# Designing a minibinder for a (p)ppGpp synthetase/hydrolase

The target comes from the bifunctional (p)ppGpp synthetase/guanosine-3',5'-bis(diphosphate) 3'-pyrophosphohydrolase of Actinomycetota.

Target sequence: MENATRAEPNTDATRSAEALAFARRAHAGQRRKQTGEDFVEHPIAVARLLGDAGYGGDLVVAAYLHDAVEKGPVGIDEVRSRFGEHVADVVGALTEDHSLPGYAERKRALRRQVLAAGEDPVLIYAADRVTNLRDWRRAEPGRRPAIAESLGTTLQERLELWAEDLQELTRHRAELPFLAEIELDLRELRSQAGAGAGAGSP

Starting binder, 71 residues: DEDDEDEEFLEDFADYVLERGRRQSGDSEEDQERIELIEAYMEIAAYNGNYDPAFAAAMDFLRKLEADDQD

Folding the sequences together gives this model.
Amino acid sequence: MENATRAEPNTDATRSAEALAFARRAHAGQRRKQTGEDFVEHPIAVARLLGDAGYGGDLVVAAYLHDAVEKGPVGIDEVRSRFGEHVADVVGALTEDHSLPGYAERKRALRRQVLAAGEDPVLIYAADRVTNLRDWRRAEPGRRPAIAESLGTTLQERLELWAEDLQELTRHRAELPFLAEIELDLRELRSQAGAGAGAGSP
Amino acid sequence: DEDDEDEEFLEDFADYVLERGRRQSGDSEEDQERIELIEAYMEIAAYNGNYDPAFAAAMDFLRKLEADDQD
């Protein structure tokens, strides 16, 4: 137990609003390639998943902010000064090392970094996988390969990385929240990717 | 549900203050930050049903806007 932050009502509302306003500024003008929606809807959805599961405090604040350093004009020092050291540590744990040369290598390195960093980063990572998979399910199946190319990968590689995410998160902690949602969404995406030649094989 | 009418009043009040602020504030960076924070409170309130923080922030901003208008 122990590392996840549980909700405290009015303090959480204030800090959550500050984090949301900050995230909207950090992601201004950015779009989700899978849906065409404002990019900030992604961290909002992650924060809401955690809130619905009973989490609050620094965890929800960090969830709003978890892509601000990765995708926005914001450095980790600004997150630290405005939201504190723990929030900054969690956001840093969720930030990719872009000095690594390949798409899959960066994603696998991020997963290892997250799994080593404590419960709060792992919870956000799992909720992020749910939200990310749901965005992909909302994209038209026939357009998904082109969307993957625009992100620097292939649909097949992305499916493999999500399957690895599910496996490694489950091995880390079999009762981690959100695993069932990840599995369901991934199964659906795989089914749609294989709907042609292989659909009849159990 | 009778509590839904109270929430609609609070939401309508905050929306009124935000619209007045947008018209009155021009390029004020301070006022724009207050607007963004009230908008964030409203968005969270729409999700969790608790409009008290949004209402309090909107009341504070309205008092500022009224004071500014008298200058």

Every structure and binding outcome here is a computational prediction, not a measurement.

## Along the binder's second helix

Does a candidate with Tyr41→Lys and Glu43→Arg at least match the starting design? No, its predicted binding falls far short.

Both positions lie on the binder's second helix. Tyr41 originally rests against target Thr14 and Ala17, while Glu43 touches target Leu20 and forms salt bridges with Arg24 and Arg48. The candidate has no reliable placement on the target. An arginine at 43 might suit the target's nearby Glu41, but repulsion from the target's arginines plausibly outweighs that.

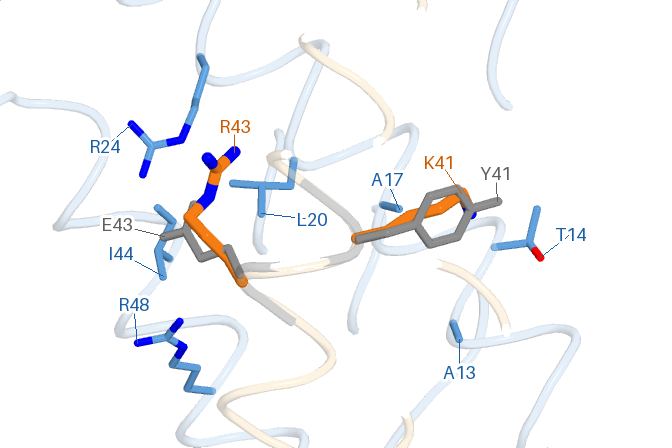
Tyr41→Lys and Glu43→Arg overlaid on the starting pose near target Thr14, Ala17, Arg24 and Arg48, with old side chains gray, new ones orange and target residues blue. Throughout, dashed lines are the polar contacts of just the one model drawn; only those that persist from model to model count as bonds in the text.

Do Glu43→Tyr and Tyr47→Arg improve complementarity? No, modelled binding worsens sharply.

In the starting design, binder Tyr47 lies against target Arg48 and Asp52 and hydrogen-bonds to the aspartate. Arginine could in principle pair with Asp52, but it also brings positive charge toward Arg48 just as the binder loses its neighboring acid. No convincing complex emerges.

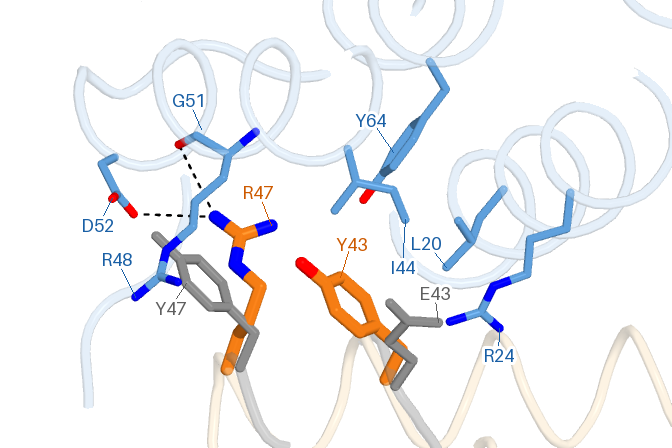
Glu43→Tyr and Tyr47→Arg beside target Arg24, Arg48 and Asp52.

Do Glu43→Asp and Ile44→Met reduce binding? Yes, the predicted loss is large.

Binder Ile44 normally nestles against target Ser16, Ala17 and Leu20, but this candidate's docking is uncertain. Aspartate keeps the charge at 43 with less reach, and methionine keeps 44 hydrophobic with more flexibility, so shape may matter as much as chemical class.

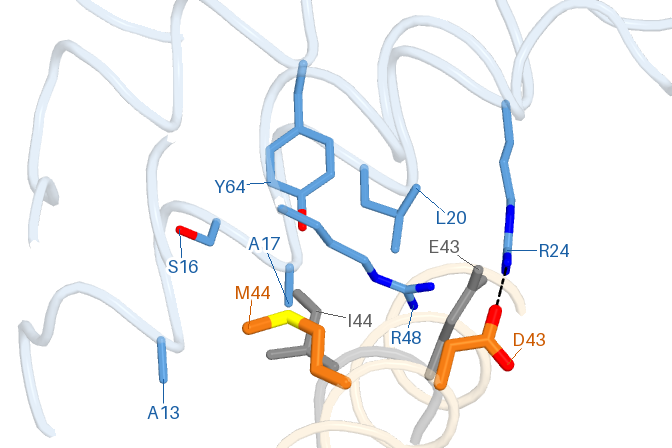
Glu43→Asp and Ile44→Met near target Ser16, Ala17, Leu20, Arg24 and Arg48.

How would binding shift with Ala40→Thr and Asn50→Gln? It is expected to weaken greatly.

Binder Ala40 sits against target Ala17, Leu20 and Ala21, whereas Asn50, in a binder loop, only grazes target Asn10. The candidate finds no dependable fit. Crowding by the branched threonine seems the likelier cause, although the two substitutions cannot be separated.

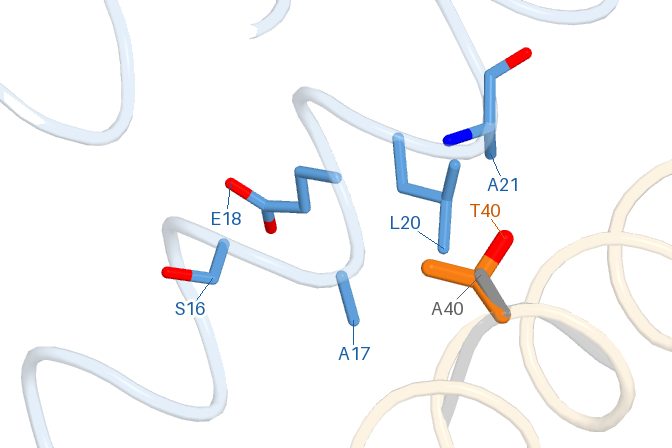
Ala40→Thr superimposed on the starting pose, facing target Ala17, Leu20 and Ala21.

Would Glu36→Leu and Ala40→Ile make the binder worse or better? Much worse, according to the prediction.

Binder Glu36, a helical turn before Ala40, leans on target Arg25 and forms a salt bridge with it. Leucine cannot supply that charge, and isoleucine probably needs more room than position 40 offers. The binder no longer has a well-defined position.

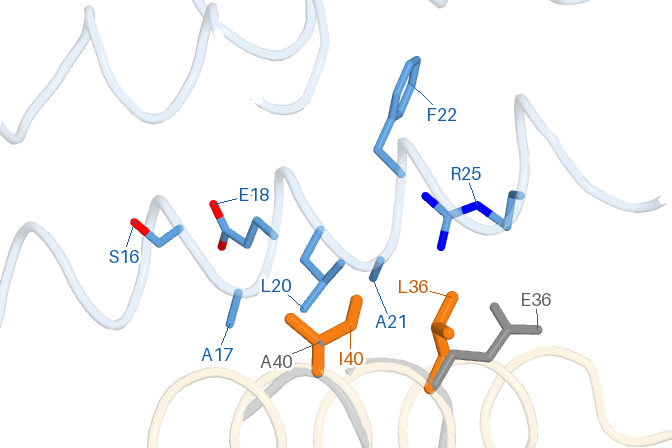
Glu36→Leu and Ala40→Ile laid over the starting pose near target Leu20, Ala21 and Arg25.

Can a candidate with Glu43→Ala and Ile44→Phe hold its own against the starting design? No, its computed binding is far poorer.

Alanine cannot form the salt bridges to target Arg24 and Arg48, and a phenyl ring may be too bulky where the binder's isoleucine meets target Ser16, Ala17 and Leu20. Either could explain why no trustworthy arrangement appears.

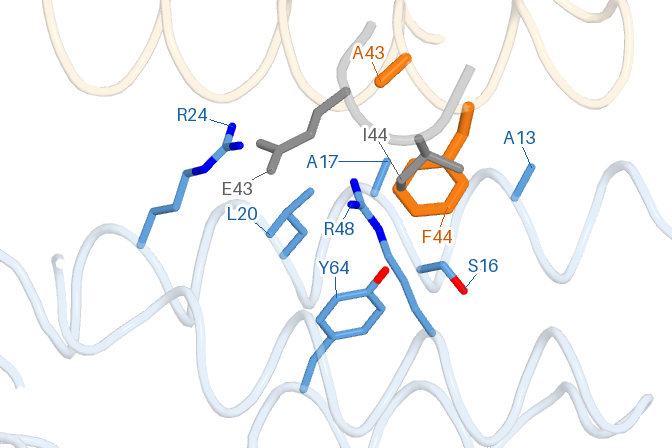
Glu43→Ala and Ile44→Phe with target Ser16, Leu20, Arg24 and Arg48.

Do Glu36→Asn and Ala40→Arg make the surfaces a better match? No, predicted binding deteriorates badly.

Asparagine is polar but neutral, so it cannot preserve the salt bridge to target Arg25. Arginine puts a long, charged chain where a methyl group meets the target's nonpolar Ala17, Leu20 and Ala21. Both plausibly contribute to the unresolved docking, and the starting sequence remains the working design.

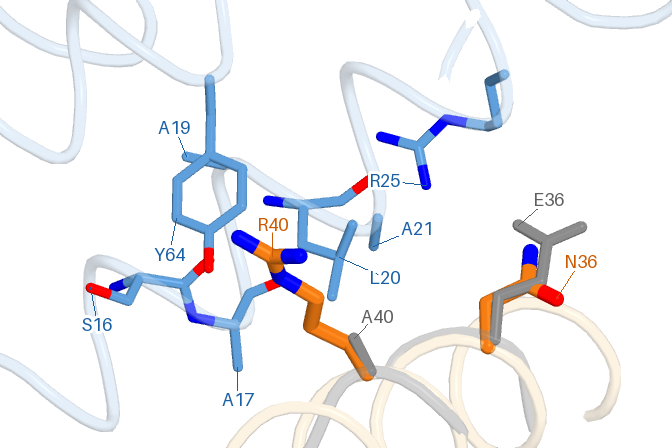
Glu36→Asn and Ala40→Arg overlaid on the starting pose by target Ala17, Leu20, Ala21 and Arg25.

Do Glu36→Asp and Tyr41→Leu reduce binding? No, they are predicted to increase it.

Binder Asp36 keeps the salt bridge to target Arg25, though without glutamate's packing. Leu41 still touches target Ala17 and exchanges Thr14 for Ala13. Elsewhere, binder Leu37 loses contact with target Glu18, and binder Ala40 with target Ala21.

The contacts alone do not explain the gain, but a smaller hydrophobic side chain may suit this alanine-rich surface. Both substitutions enter the working design.

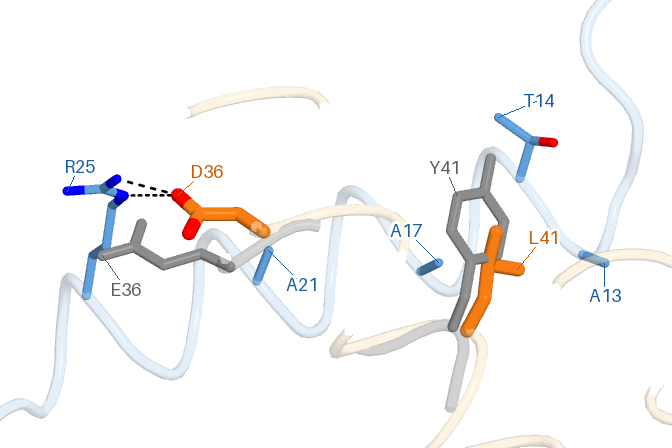
Glu36→Asp and Tyr41→Leu beside target Ala13, Thr14, Ala17 and Arg25.

## Opposite target Leu20 and Arg24

What would Glu43→Gln and Tyr47→Ile do to binding? The prediction has it weakening severely.

In the working design, Glu43 contacts target Leu20 and pairs with Arg24. Glutamine is about the same size but uncharged, while isoleucine lacks the hydroxyl with which Tyr47 can hydrogen-bond to target Asp52. Losing these polar interactions may be why the candidate cannot be placed reliably.

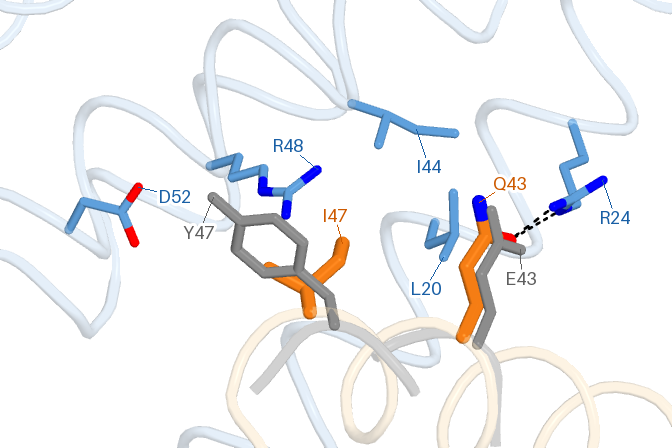
Glu43→Gln and Tyr47→Ile near target Arg24, Arg48 and Asp52.

Would the binder fare worse or better with Leu37→Met and Glu43→Ile? Its modelled binding is far worse.

Leu37, on the binder's second helix, touches target Ala17, and methionine would at least keep that spot hydrophobic. Isoleucine at 43 is the bigger chemical departure, offering nothing to the charge of target Arg24. With no credible complex to inspect, the blame remains uncertain.

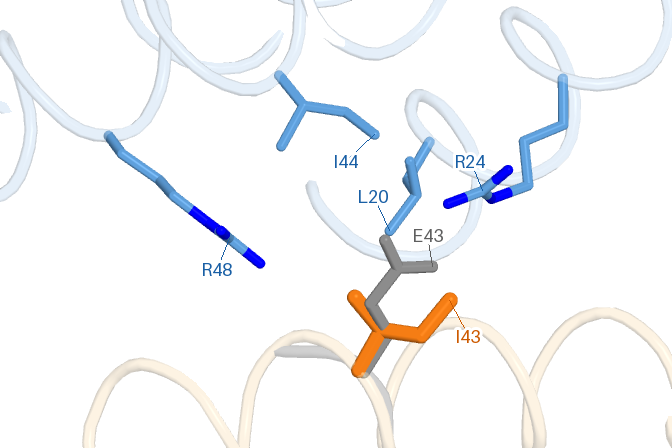
Glu43→Ile superimposed on the working design's pose near target Leu20, Arg24 and Arg48.

## Around target Ala17

Is a candidate with Leu37→Phe and Leu41→Ile at least as good as the working design? Yes, and it surpasses it in predicted binding.

Where binder Leu37 reaches only target Ala17, Phe37 spreads across Thr14, Ala17 and Glu18. Ile41 keeps target Ala17 but gives up Ala13. Binder Ala40 also regains target Ala21, and binder Asn50 gains a hydrogen bond to target Asn10.

The broad ring plausibly covers this stretch of helix better, though the gain belongs to the pair. Both substitutions are carried forward.

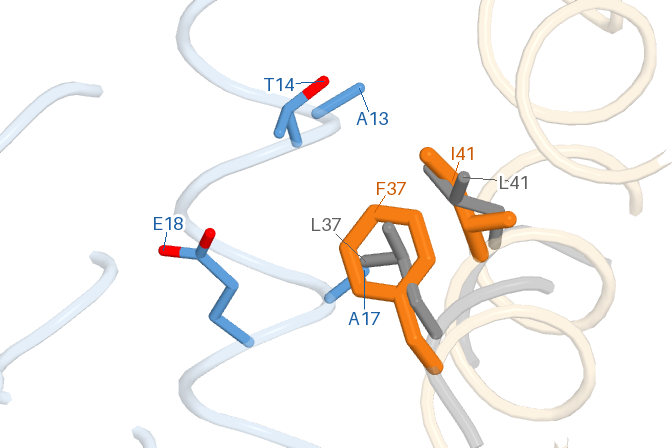
Leu37→Phe and Leu41→Ile against target Ala13, Thr14, Ala17 and Glu18.

Do Phe37→Ser and Ile44→Ser improve the fit? No, computed binding drops steeply.

Together, the binder's Phe37 and Ile44 cover target Thr14, Ser16, Ala17, Glu18 and Leu20. Small, polar serines would bury much less of that surface, which probably explains why no clear binding mode survives.

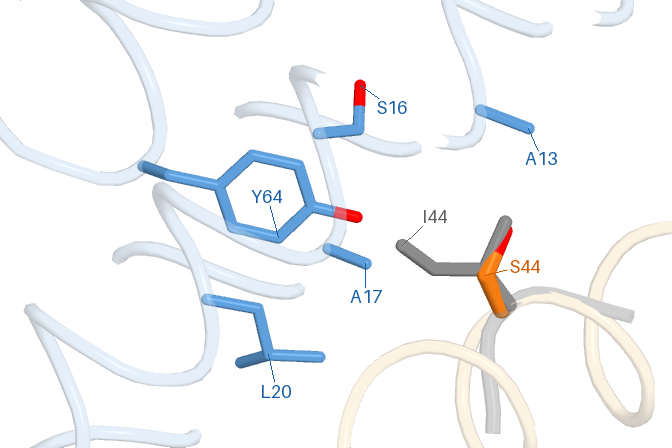
Ile44→Ser laid over the working design's pose, facing target Ser16, Ala17 and Leu20.

Do Phe37→Leu and Glu43→Leu weaken binding? Yes, by a wide margin in the prediction.

The candidate gives up the ring against target Thr14, Ala17 and Glu18, along with a glutamate that now bridges to both Arg24 and Arg48. Its placement becomes doubtful. Since earlier working designs dock with Leu37, suspicion falls mainly on the missing charge at 43.

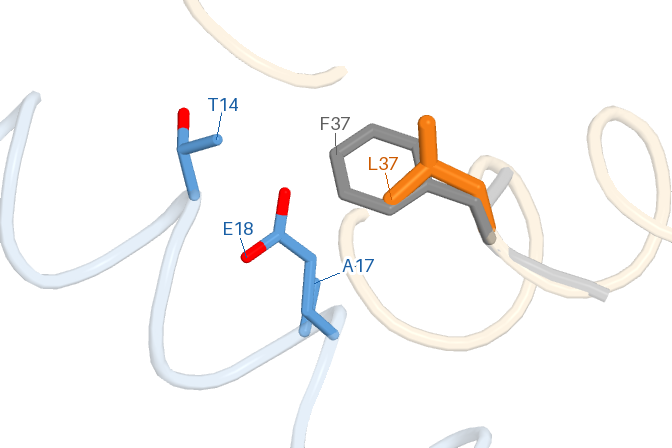
Phe37→Leu overlaid on the working design's pose beside target Thr14, Ala17 and Glu18.

How would binding respond to Phe37→Tyr and Glu43→Trp? It is expected to become much weaker.

Tyrosine adds only a hydroxyl to the binder's ring near target Glu18. Tryptophan, however, sets a large neutral group where glutamate pairs with target Arg24 and Arg48. That looks the more disruptive substitution, although there is no firm structure to confirm it.

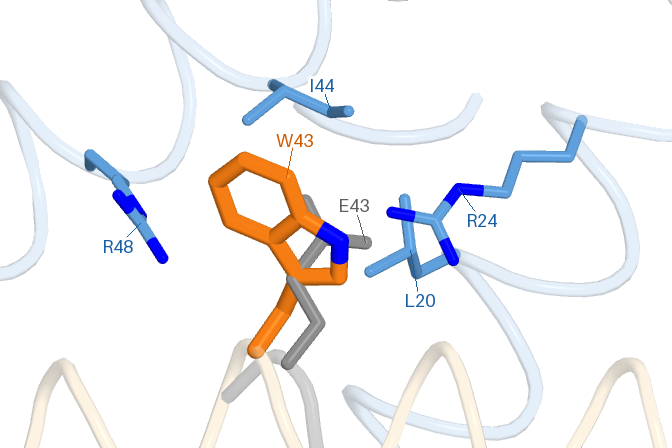
Glu43→Trp among target Leu20, Arg24 and Arg48.

## The binder's first helix

Would Asp12→Ala and Ala14→Gly make the binder worse or better? Better, as predicted binding goes.

Neither binder position makes a lasting contact with the target, before or after, so the contacts do not explain this result. An indirect effect on the binder's fold or charge is possible. Both substitutions join the working design.

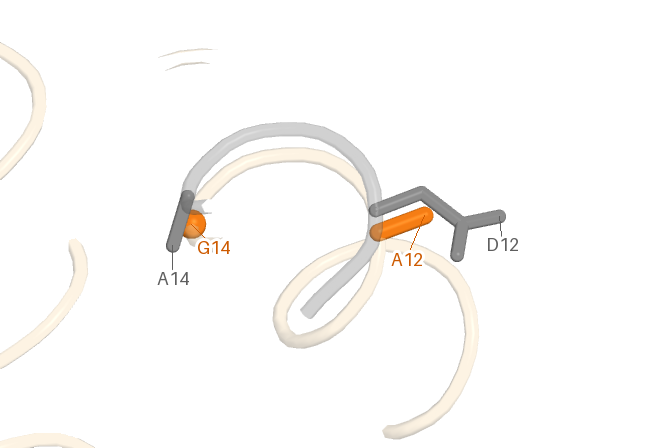
Asp12→Ala and Ala14→Gly in the binder, with no target residue close enough to show.

## What this target wants

The best design overall combines Asp12→Ala, Ala14→Gly, Glu36→Asp, Leu37→Phe and Tyr41→Ile, the last by way of leucine. Its interface is confidently modelled, and its predicted binding is far better than the starting design's.

Final sequence: DEDDEDEEFLEAFGDYVLERGRRQSGDSEEDQERIDFIEAIMEIAAYNGNYDPAFAAAMDFLRKLEADDQD

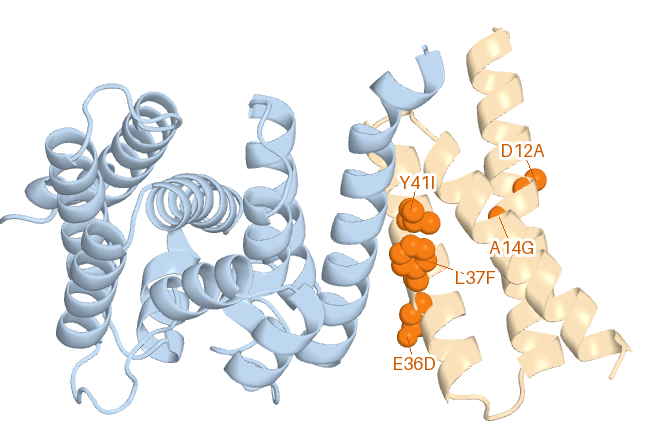
The final complex, with the target pale blue, the binder pale orange and side chains that differ from the start shown as orange spheres.

The predictions favor a binder helix that lays a hydrophobic strip over target Ala17 and Leu20. On the binder, that means a broad ring such as phenylalanine at 37, a small alanine at 40, an aliphatic side chain at 41 and isoleucine at 44. Pro53, on the binder's third helix, extends the packing to target Asn10 and Ala13.

Around that strip, they favor matched polar partners: an acid at binder position 36 for target Arg25, glutamate at 43 for target Arg24 and Arg48, and tyrosine at 47 to lie against target Arg48 and hydrogen-bond to Asp52.

Because substitutions come in pairs, each single-position preference is an inference. The best supported is to keep binder Glu43, since every candidate that replaces it fares far worse, even with aspartate or glutamine. The predictions also argue against neutralizing binder position 36, enlarging Ala40, replacing Ile44 or Tyr47, and trading the hydrophobic strip for small polar residues.